Editing a nanobody against a VapC family toxin

The target is a type II toxin-antitoxin system VapC family toxin from Novosphingobium naphthalenivorans.

Target sequence: EEQLFLSVVSLAELRHGIERLDDGGRKAALDVWLTEQLAPRFEERLLLVDPGTADQWGRVVARTQSAGRPMGAMDAFLAAHALQHQLTLVTRNVSDFEAAGVRLFNPWTEGKQS

Starting nanobody, numbered sequentially along the chain: QVQLVESGGGLVQAGGSLRLSCAASGRGSSTYDMGWFRQAPGKEREIVGAIALLDGSTYYADSVRGRVTISRDYAQNTVYLQMNSLKPEDTAVYYCAAWPPVRVYLVRPGANLYYWGQGTQVTVSS

The two are predicted to dock like this:
């Protein structure tokens, strides 16, 4: 648990996904879940965008553009957080991040606990 | 903290069906994507399929595609694996697992923070 971090970008993606749902009980329940369960769980492990993140972001975007693998702005922030804090980026879409120079892990193909 | 308890395993004849259940409990247990893995004797543990918390989208490994269905009961915080047209090759210990419900999360080097159940045996006889 203490070894797991979230980017504020992931929080933004969760909020976006919830807001796209039709109004109703499910959307309301997920709103409460996000604000009362998920966000507090990661309170001290939520990575914010700061000057160090911005610096890594610029390096990532330049690197991926030079490699011919341009990365979207939000993905670049996720990669920037991984680099800034020397963390492994966990995603089932590892190909989206391969040019960013981050350590990657795909839980769907590497889901074993060692 | 989070506890996962599998049930529904057993012995079944080839061509038969079986439904596995995974009940999640504990603080924060409703905040995870969930899925099923299996490990046959002498083989590595492999994913069977998964269901996303937020939009309910599902994934199935090619080896079981078309024969299994994953569903989730949010009120009971339980995930089901319905297996049909079972083959002897499906014999394995089936494990429920849970992980953060985000497209990307970050971990310290060397960490892999899955919650795992104890497993339930499925045996398919000819």
């Amino acid at each position: 648990e203490e070894q797991l971090f979230l980017s504020v970008v992931s929080l933004a993606e969760l909020r976006h996904g919830i807001e796209r749902l039709d109004d109703g009980g499910r959307k309301a329940a997920l709103d409460v879940w996000l604000t009362e369960q998920l966000a507090p769980r990661f309170e001290e492990r939520l990575l914010l965008v700061d000057p160090g993140t911005a610096d890594q972001w610029g390096r990532v975007v330049a690197r991926t553009q030079s490699a011919g693998r341009p990365m979207g702005a939000m993905d670049a922030f996720l990669a920037a957080h991984a680099l800034q804090h020397q963390l492994t980026l966990v995603t089932r879409n590892v190909s989206d991040f391969e040019a960013a120079g981050v350590r990657l892990f795909n839980p769907w193909t590497e889901g074993k606990q060692s | 903290q989070v506890q996962l308890v599998e049930s529904g395993g057993g012995l079944v004849q080839a061509g038969g069906s079986l439904r596995l259940s995974c009940a999640a409990s504990g603080r924060g247990s409703s905040t995870y994507d969930m899925g099923w893995f299996r490990q046959a004797p002498g083989k590595e543990r492999e994913i069977v399929g998964a269901i996303a918390l937020l939009d309910g989208s599902t994934y199935y490994a090619d080896s079981v595609r078309g024969r299994v269905t994953i569903s989730r009961d949010y009120a009971q915080n339980t995930v089901y694996l319905q297996m049909n047209s079972l083959k002897p090759e499906d014999t394995a210990v089936y494990y429920c697992a849970a992980w953060p419900p985000v497209r990307v999360y970050l971990v310290r080097p060397g960490a892999n923070l899955y919650y795992w159940g104890q497993g339930t045996q499925v045996t398919v006889s000819s």

Every structure and binding outcome here comes from prediction, and nothing has been measured.

The first mutant has threonine in place of both Ser30 in the binder's CDR1 and Tyr59 in its CDR2. Predicted affinity is about unchanged, so the starting design remains the baseline, the best design so far. Ser30 only grazes target Trp33 and Gln37, whereas Thr30 hydrogen-bonds to that glutamine. Meanwhile the Tyr59 ring lies against target Trp108, which the shorter threonine hardly reaches.

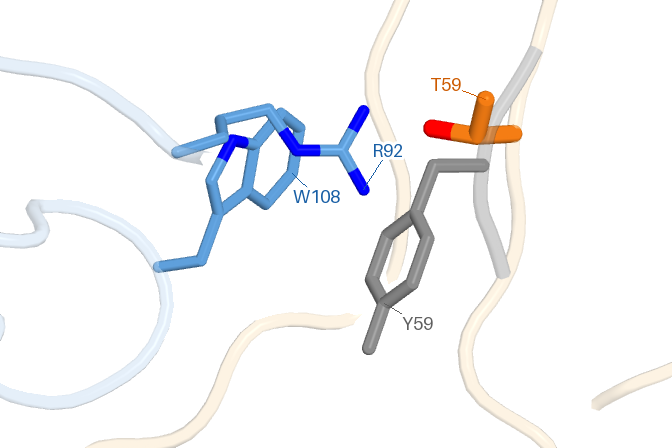
Threonine (orange) in place of binder Tyr59 (gray), with target Arg92 and Trp108 in blue. Throughout, dashed lines are the polar contacts of just the one model drawn; a bond that most other predictions lack is treated as absent in the text.

With threonine in place of Ser30 alone, predicted affinity again holds level. This time Thr30 merely brushes target Gln37, so its hydrogen bond seems unreliable. Binder Tyr32 gains contact with target Arg41, without evident benefit. The edit is dropped.

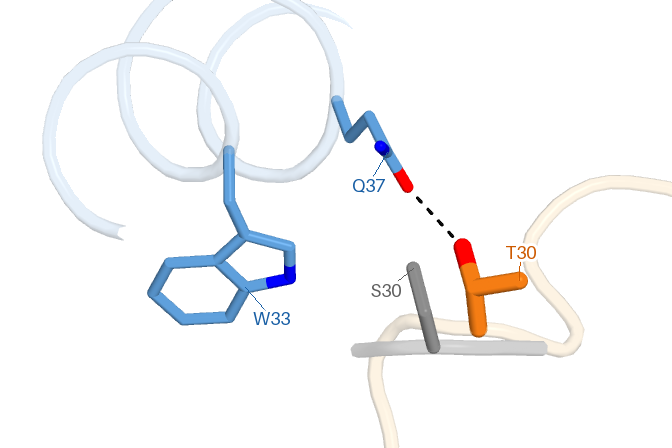
Threonine in place of Ser30, with target Trp33 and Gln37.

Next come aspartate in place of Tyr32 in CDR1 and lysine in place of Tyr115 in CDR3. Predicted affinity increases, and both edits enter the baseline. Tyr32 scarcely meets target Arg41, while the negatively charged aspartate forms a salt bridge with it. Neither residue at binder position 115 keeps a steady target contact. Elsewhere, binder Asp33 and Leu54 reach target Trp108 and Trp33 respectively, and binder Val102 loses target Ser10 and Leu14. The charge pair is a plausible cause, though neither edit is tested alone.

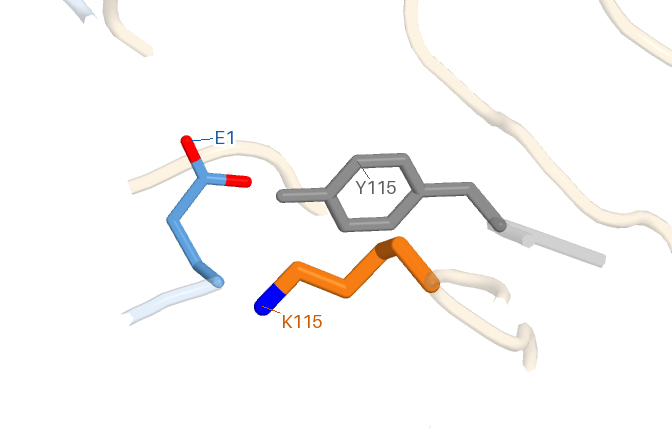
Lysine in place of Tyr115, with target Glu1.

Glycine in place of Ser57 in CDR2 leaves predicted affinity much the same. The serine skims target Arg92 and Trp108, and glycine retains only the faint tryptophan contact. The side chain appears to contribute little in this baseline, which stands.

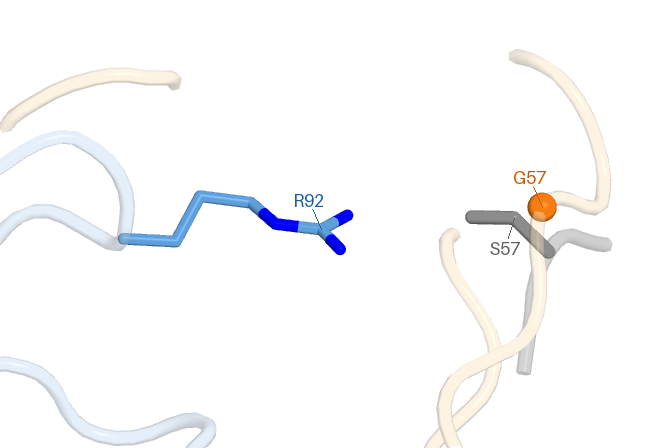
Glycine in place of Ser57, with target Arg92.

For serine in place of Ala52, also in CDR2, predicted affinity is steady. The alanine methyl rests against target Trp108, and the more polar serine loosens that contact, while binder Val102 regains target Leu14. These shifts may offset each other. Ala52 stays.

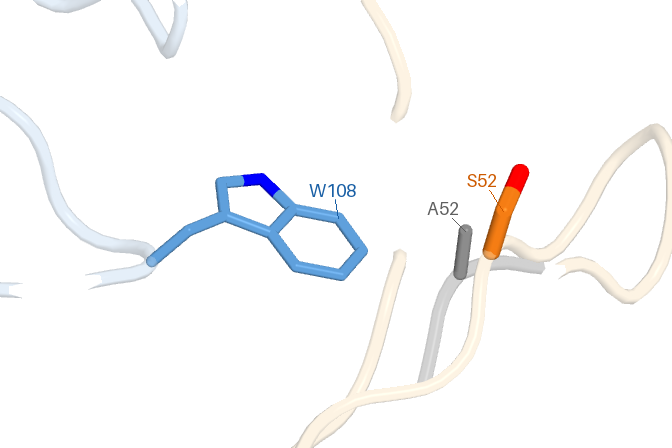
Serine in place of Ala52, with target Trp108.

Leucine in place of Thr31 in CDR1 increases predicted affinity and is carried forward. Threonine contacts target Trp33 and Gln37 and hydrogen-bonds to target Arg41, and leucine keeps only the tryptophan. The loss of contacts does not itself explain the gain. A larger nonpolar side chain may suit the indole surface better than a hydroxyl-bearing one, which must shed water to sit there.

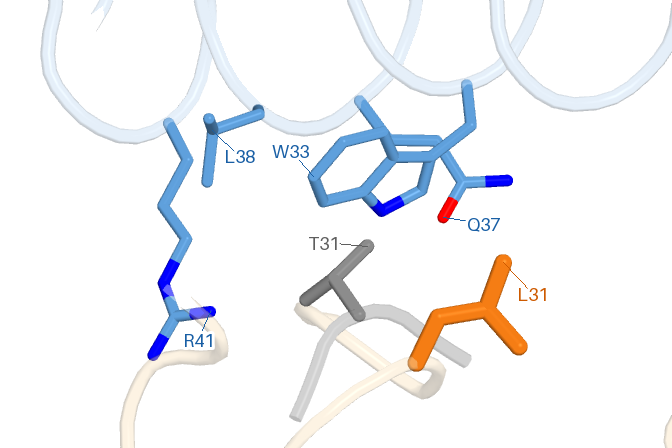
Leucine in place of Thr31, with target Trp33, Gln37, Leu38 and Arg41.

The next mutant pairs tyrosine in place of Ala52 with isoleucine in place of Pro109 in CDR3. Predicted affinity decreases. Tyr52 lies against target Arg92 and Trp108, Ile109 firms up proline's faint contact with target Arg103, and binder Arg27 and Gly28 also reach the target. However, binder Asp33 and Ala50 lose target Trp108, and binder Leu54 loses target Trp33. The bulky ring may crowd its neighbours, although removing a proline could also unsettle CDR3. Neither edit is kept.

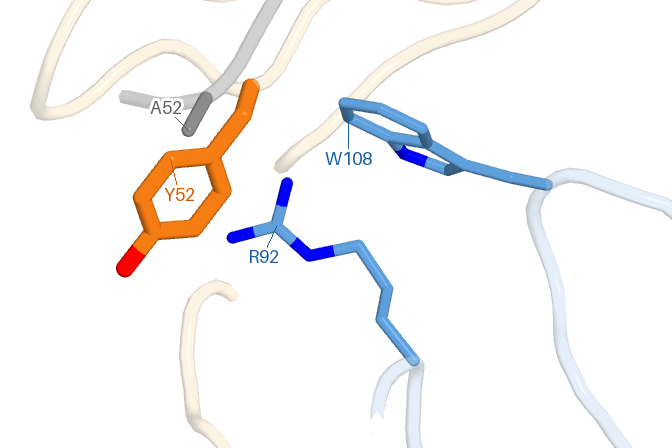
Tyrosine in place of Ala52, with target Arg92 and Trp108.

Lysine in place of Arg108 in the binder's CDR3 makes no clear difference to predicted affinity. Both residues form a backbone hydrogen bond with target Gln3 and lie along target Gln3, Phe5 and Leu87. Either long side chain can presumably supply the carbon surface needed. The baseline keeps arginine.

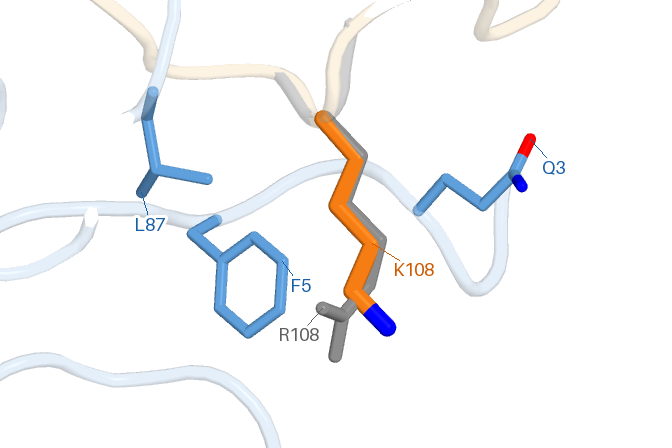
Lysine in place of binder Arg108, with target Gln3, Phe5 and Leu87.

With tyrosine in place of Asp32 and serine in place of Arg103 in the binder's CDR3, predicted affinity decreases. The restored tyrosine gives up the salt bridge to target Arg41. Binder Arg103 forms salt bridges with target Glu13 and Asp75 and a backbone hydrogen bond to target Thr91, whereas the short, neutral serine makes only glancing contacts. Lost charge pairing probably explains the decline, but the share of each edit is unknown. Both are discarded.

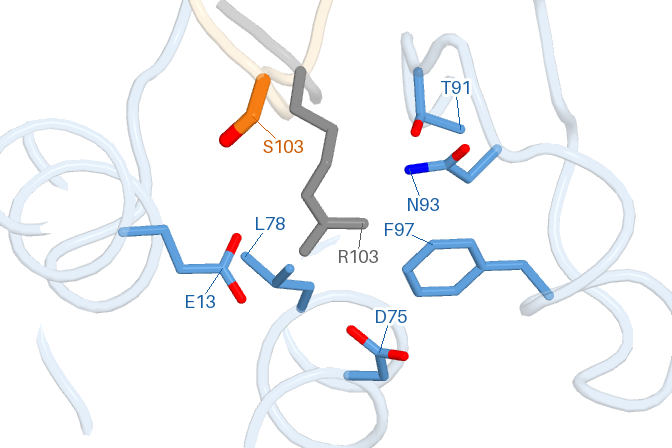
Serine in place of binder Arg103, with target residues including Glu13, Asp75 and Thr91.

Lysine in place of binder Arg103 gives about the same predicted affinity as the baseline. It preserves the salt bridges to target Glu13 and Asp75 and the backbone bond to target Thr91. This acidic site seems to need a positive charge with enough reach, which either residue provides. Arginine stays.

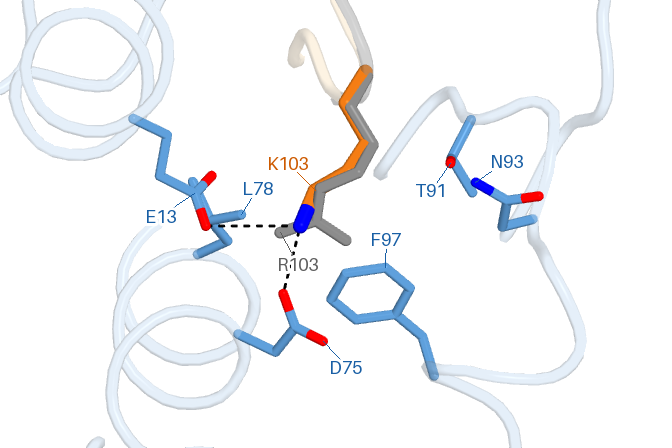
Lysine in place of binder Arg103, with target residues including Glu13, Asp75 and Thr91.

Leucine in place of Asp33 in CDR1, together with isoleucine in place of Val107 in CDR3, decreases predicted affinity. Though more hydrophobic, Leu33 engages target Trp108 less than aspartate does. Ile107 reproduces valine's contacts with target Leu4, Thr88 and Val90, including the backbone bond to the threonine. Among other shifts, binder Tyr114 loses target Phe105. Weaker contact with these aromatic residues may be responsible, and the pair is set aside.

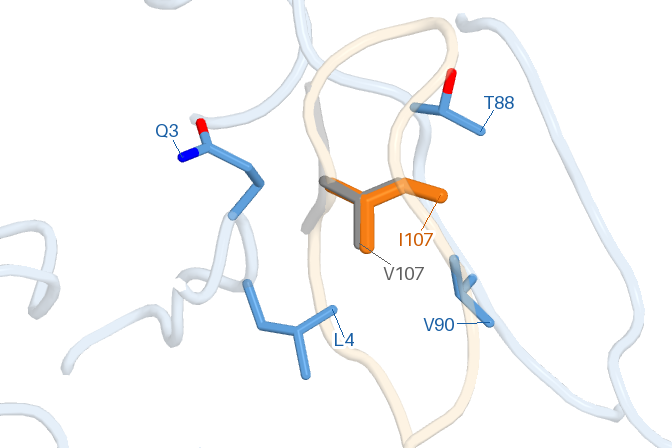
Isoleucine in place of Val107, with target Gln3, Leu4, Thr88 and Val90.

Another mutant carries lysine in place of Ser57 and glutamine in place of Pro109. Its predicted affinity decreases, so the baseline holds. In this baseline Ser57 hydrogen-bonds to target Arg92. Lysine finds no lasting partner and may be repelled by that arginine. Gln109 meets target Arg103 more fully than proline does, but binder Asp32 loses its salt bridge to target Arg41. Both proline replacements accompany a decrease, although neither is isolated.

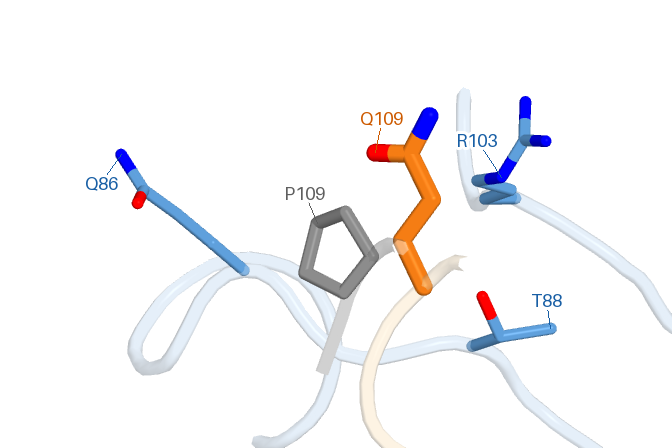
Glutamine in place of Pro109, with target Gln86, Thr88 and Arg103.

When tyrosine in place of Ile51 in CDR2 joins valine in place of Pro101 in CDR3, predicted affinity decreases. Binder position 51 still just brushes target Trp108, and position 101 still rests on target Trp33. Apart from binder Leu54 losing target Trp33, the contacts offer little explanation. Both edits are dropped.

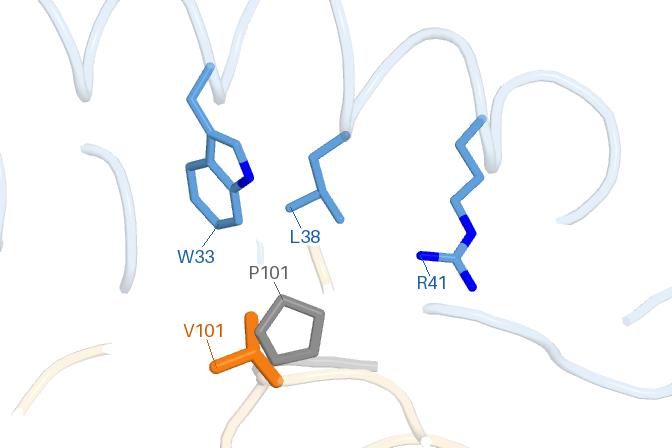
Valine in place of Pro101, with target Trp33, Leu38 and Arg41.

The next mutant combines alanine in place of Leu53 in CDR2 with phenylalanine in place of Pro100 in CDR3. Predicted affinity increases, making this the baseline. Phe100 keeps proline's contacts with target Leu4 and Phe42 and extends to target Leu38. Ala53 gives up leucine's contact with target Trp33 and only grazes target Arg26. Binder Leu113 gains target Val90, while binder Val102 loses target Leu6 and binder Asp32 loses its salt bridge. Fuller coverage of a hydrophobic patch by the phenyl ring is a likely explanation, but the two edits are not separated.

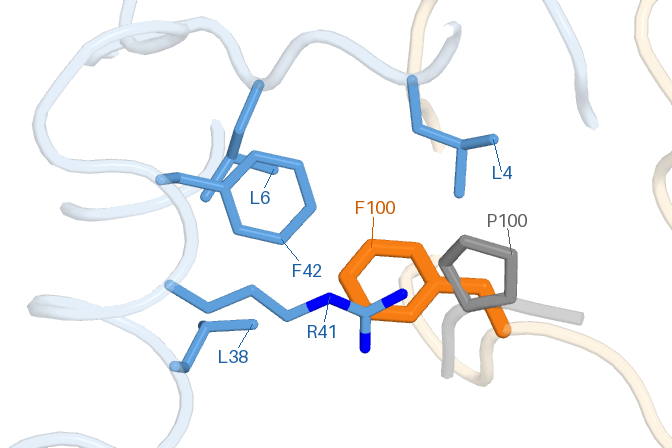
Phenylalanine in place of Pro100, with target Leu4, Leu6, Leu38, Arg41 and Phe42.

With isoleucine in place of Leu54 in CDR2 and glutamine in place of Trp99 in CDR3, there is a decrease in predicted affinity. Ile54 retains the backbone hydrogen bond to target Arg26 and adds contact with target Trp33. Trp99 covers target Pro107 and Trp108, which the smaller, polar glutamine hardly reaches, and binder Asp33 also loses that tryptophan. The missing aromatic surface may outweigh a new salt bridge between binder Asp55 and target Arg92. The baseline is unchanged.

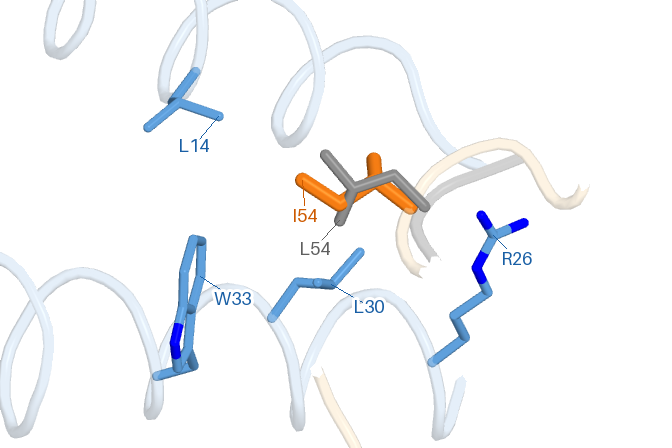
Isoleucine in place of Leu54, with target Leu14, Arg26, Leu30 and Trp33.

Threonine in place of Pro101 leaves predicted affinity level and is not adopted. Both residues sit against target Trp33, so the proline ring appears dispensable. Because threonine resembles valine in shape, the earlier decrease with binder Val101 may owe more to the accompanying Tyr51, though the baselines differ.

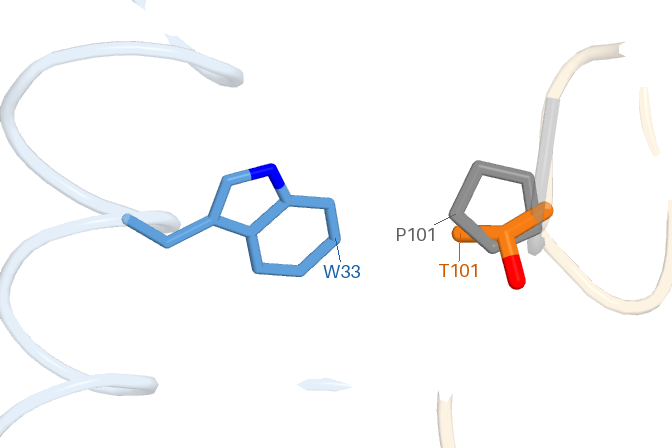
Threonine in place of Pro101, with target Trp33.

Phenylalanine in place of Val104 and alanine in place of Tyr105, neighbours in the binder's CDR3, together decrease predicted affinity. Valine nestles among target Leu78, Leu89 and Phe97 and makes a backbone hydrogen bond to target Ser10. Phenylalanine loses these interactions and lies against target Ser10 and Leu14, suggesting that it is too large for the pocket. Ala105 keeps the backbone pairing with target Val90 but loses target Leu4. Binder Arg103 also loses its bond to target Thr91, so the disturbance seems to spread along the loop. Neither edit is retained.

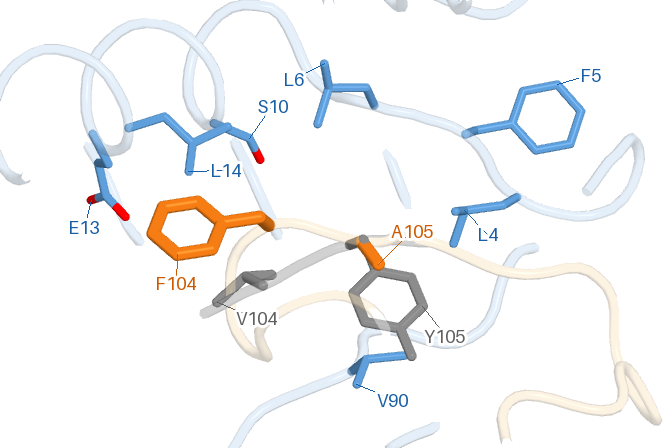
Phenylalanine in place of Val104 and alanine in place of Tyr105, with target residues including Leu4, Ser10, Leu14 and Val90.

The best design overall has leucine in place of Thr31, aspartate in place of Tyr32, alanine in place of Leu53, phenylalanine in place of Pro100 and lysine in place of Tyr115. Its predicted affinity increases greatly over the start, and its interface is modelled with confidence.

Final sequence: QVQLVESGGGLVQAGGSLRLSCAASGRGSSLDDMGWFRQAPGKEREIVGAIAALDGSTYYADSVRGRVTISRDYAQNTVYLQMNSLKPEDTAVYYCAAWFPVRVYLVRPGANLYKWGQGTQVTVSS

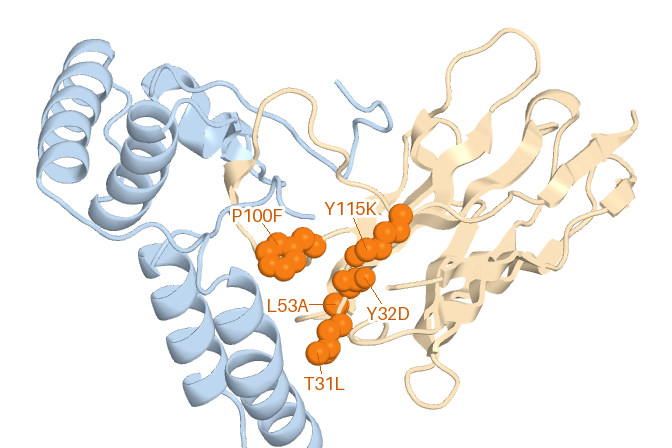
The whole final complex, with the target pale blue, the binder pale orange and side chains that differ from the start as orange spheres.

Against this target, the predictions favor a CDR3 whose positions 105 to 108 pair backbone to backbone with target Val90, Phe5, Thr88 and Gln3. Alongside that pairing they favor arginine or lysine at binder position 103, facing target Glu13 and Asp75, and a compact valine at 104. Aromatic side chains at binder positions 99, 100 and 105 appear to suit the nonpolar surfaces around target Trp108, Phe42 and Leu4. The evidence for the valine and the aromatics comes from paired edits.

Outside CDR3, the clearest preference is for leucine at binder position 31, against target Trp33. Aspartate at binder position 32 may help near target Arg41, though the final design lacks that salt bridge. The paired edits suggest avoiding bulky rings at binder positions 51, 52 and 104, leucine at 33, lysine at 57, and the loss of Trp99, Pro109 or the positive charge at 103. Added contacts alone do not ensure higher predicted affinity, since several mutants gain them and still fall behind.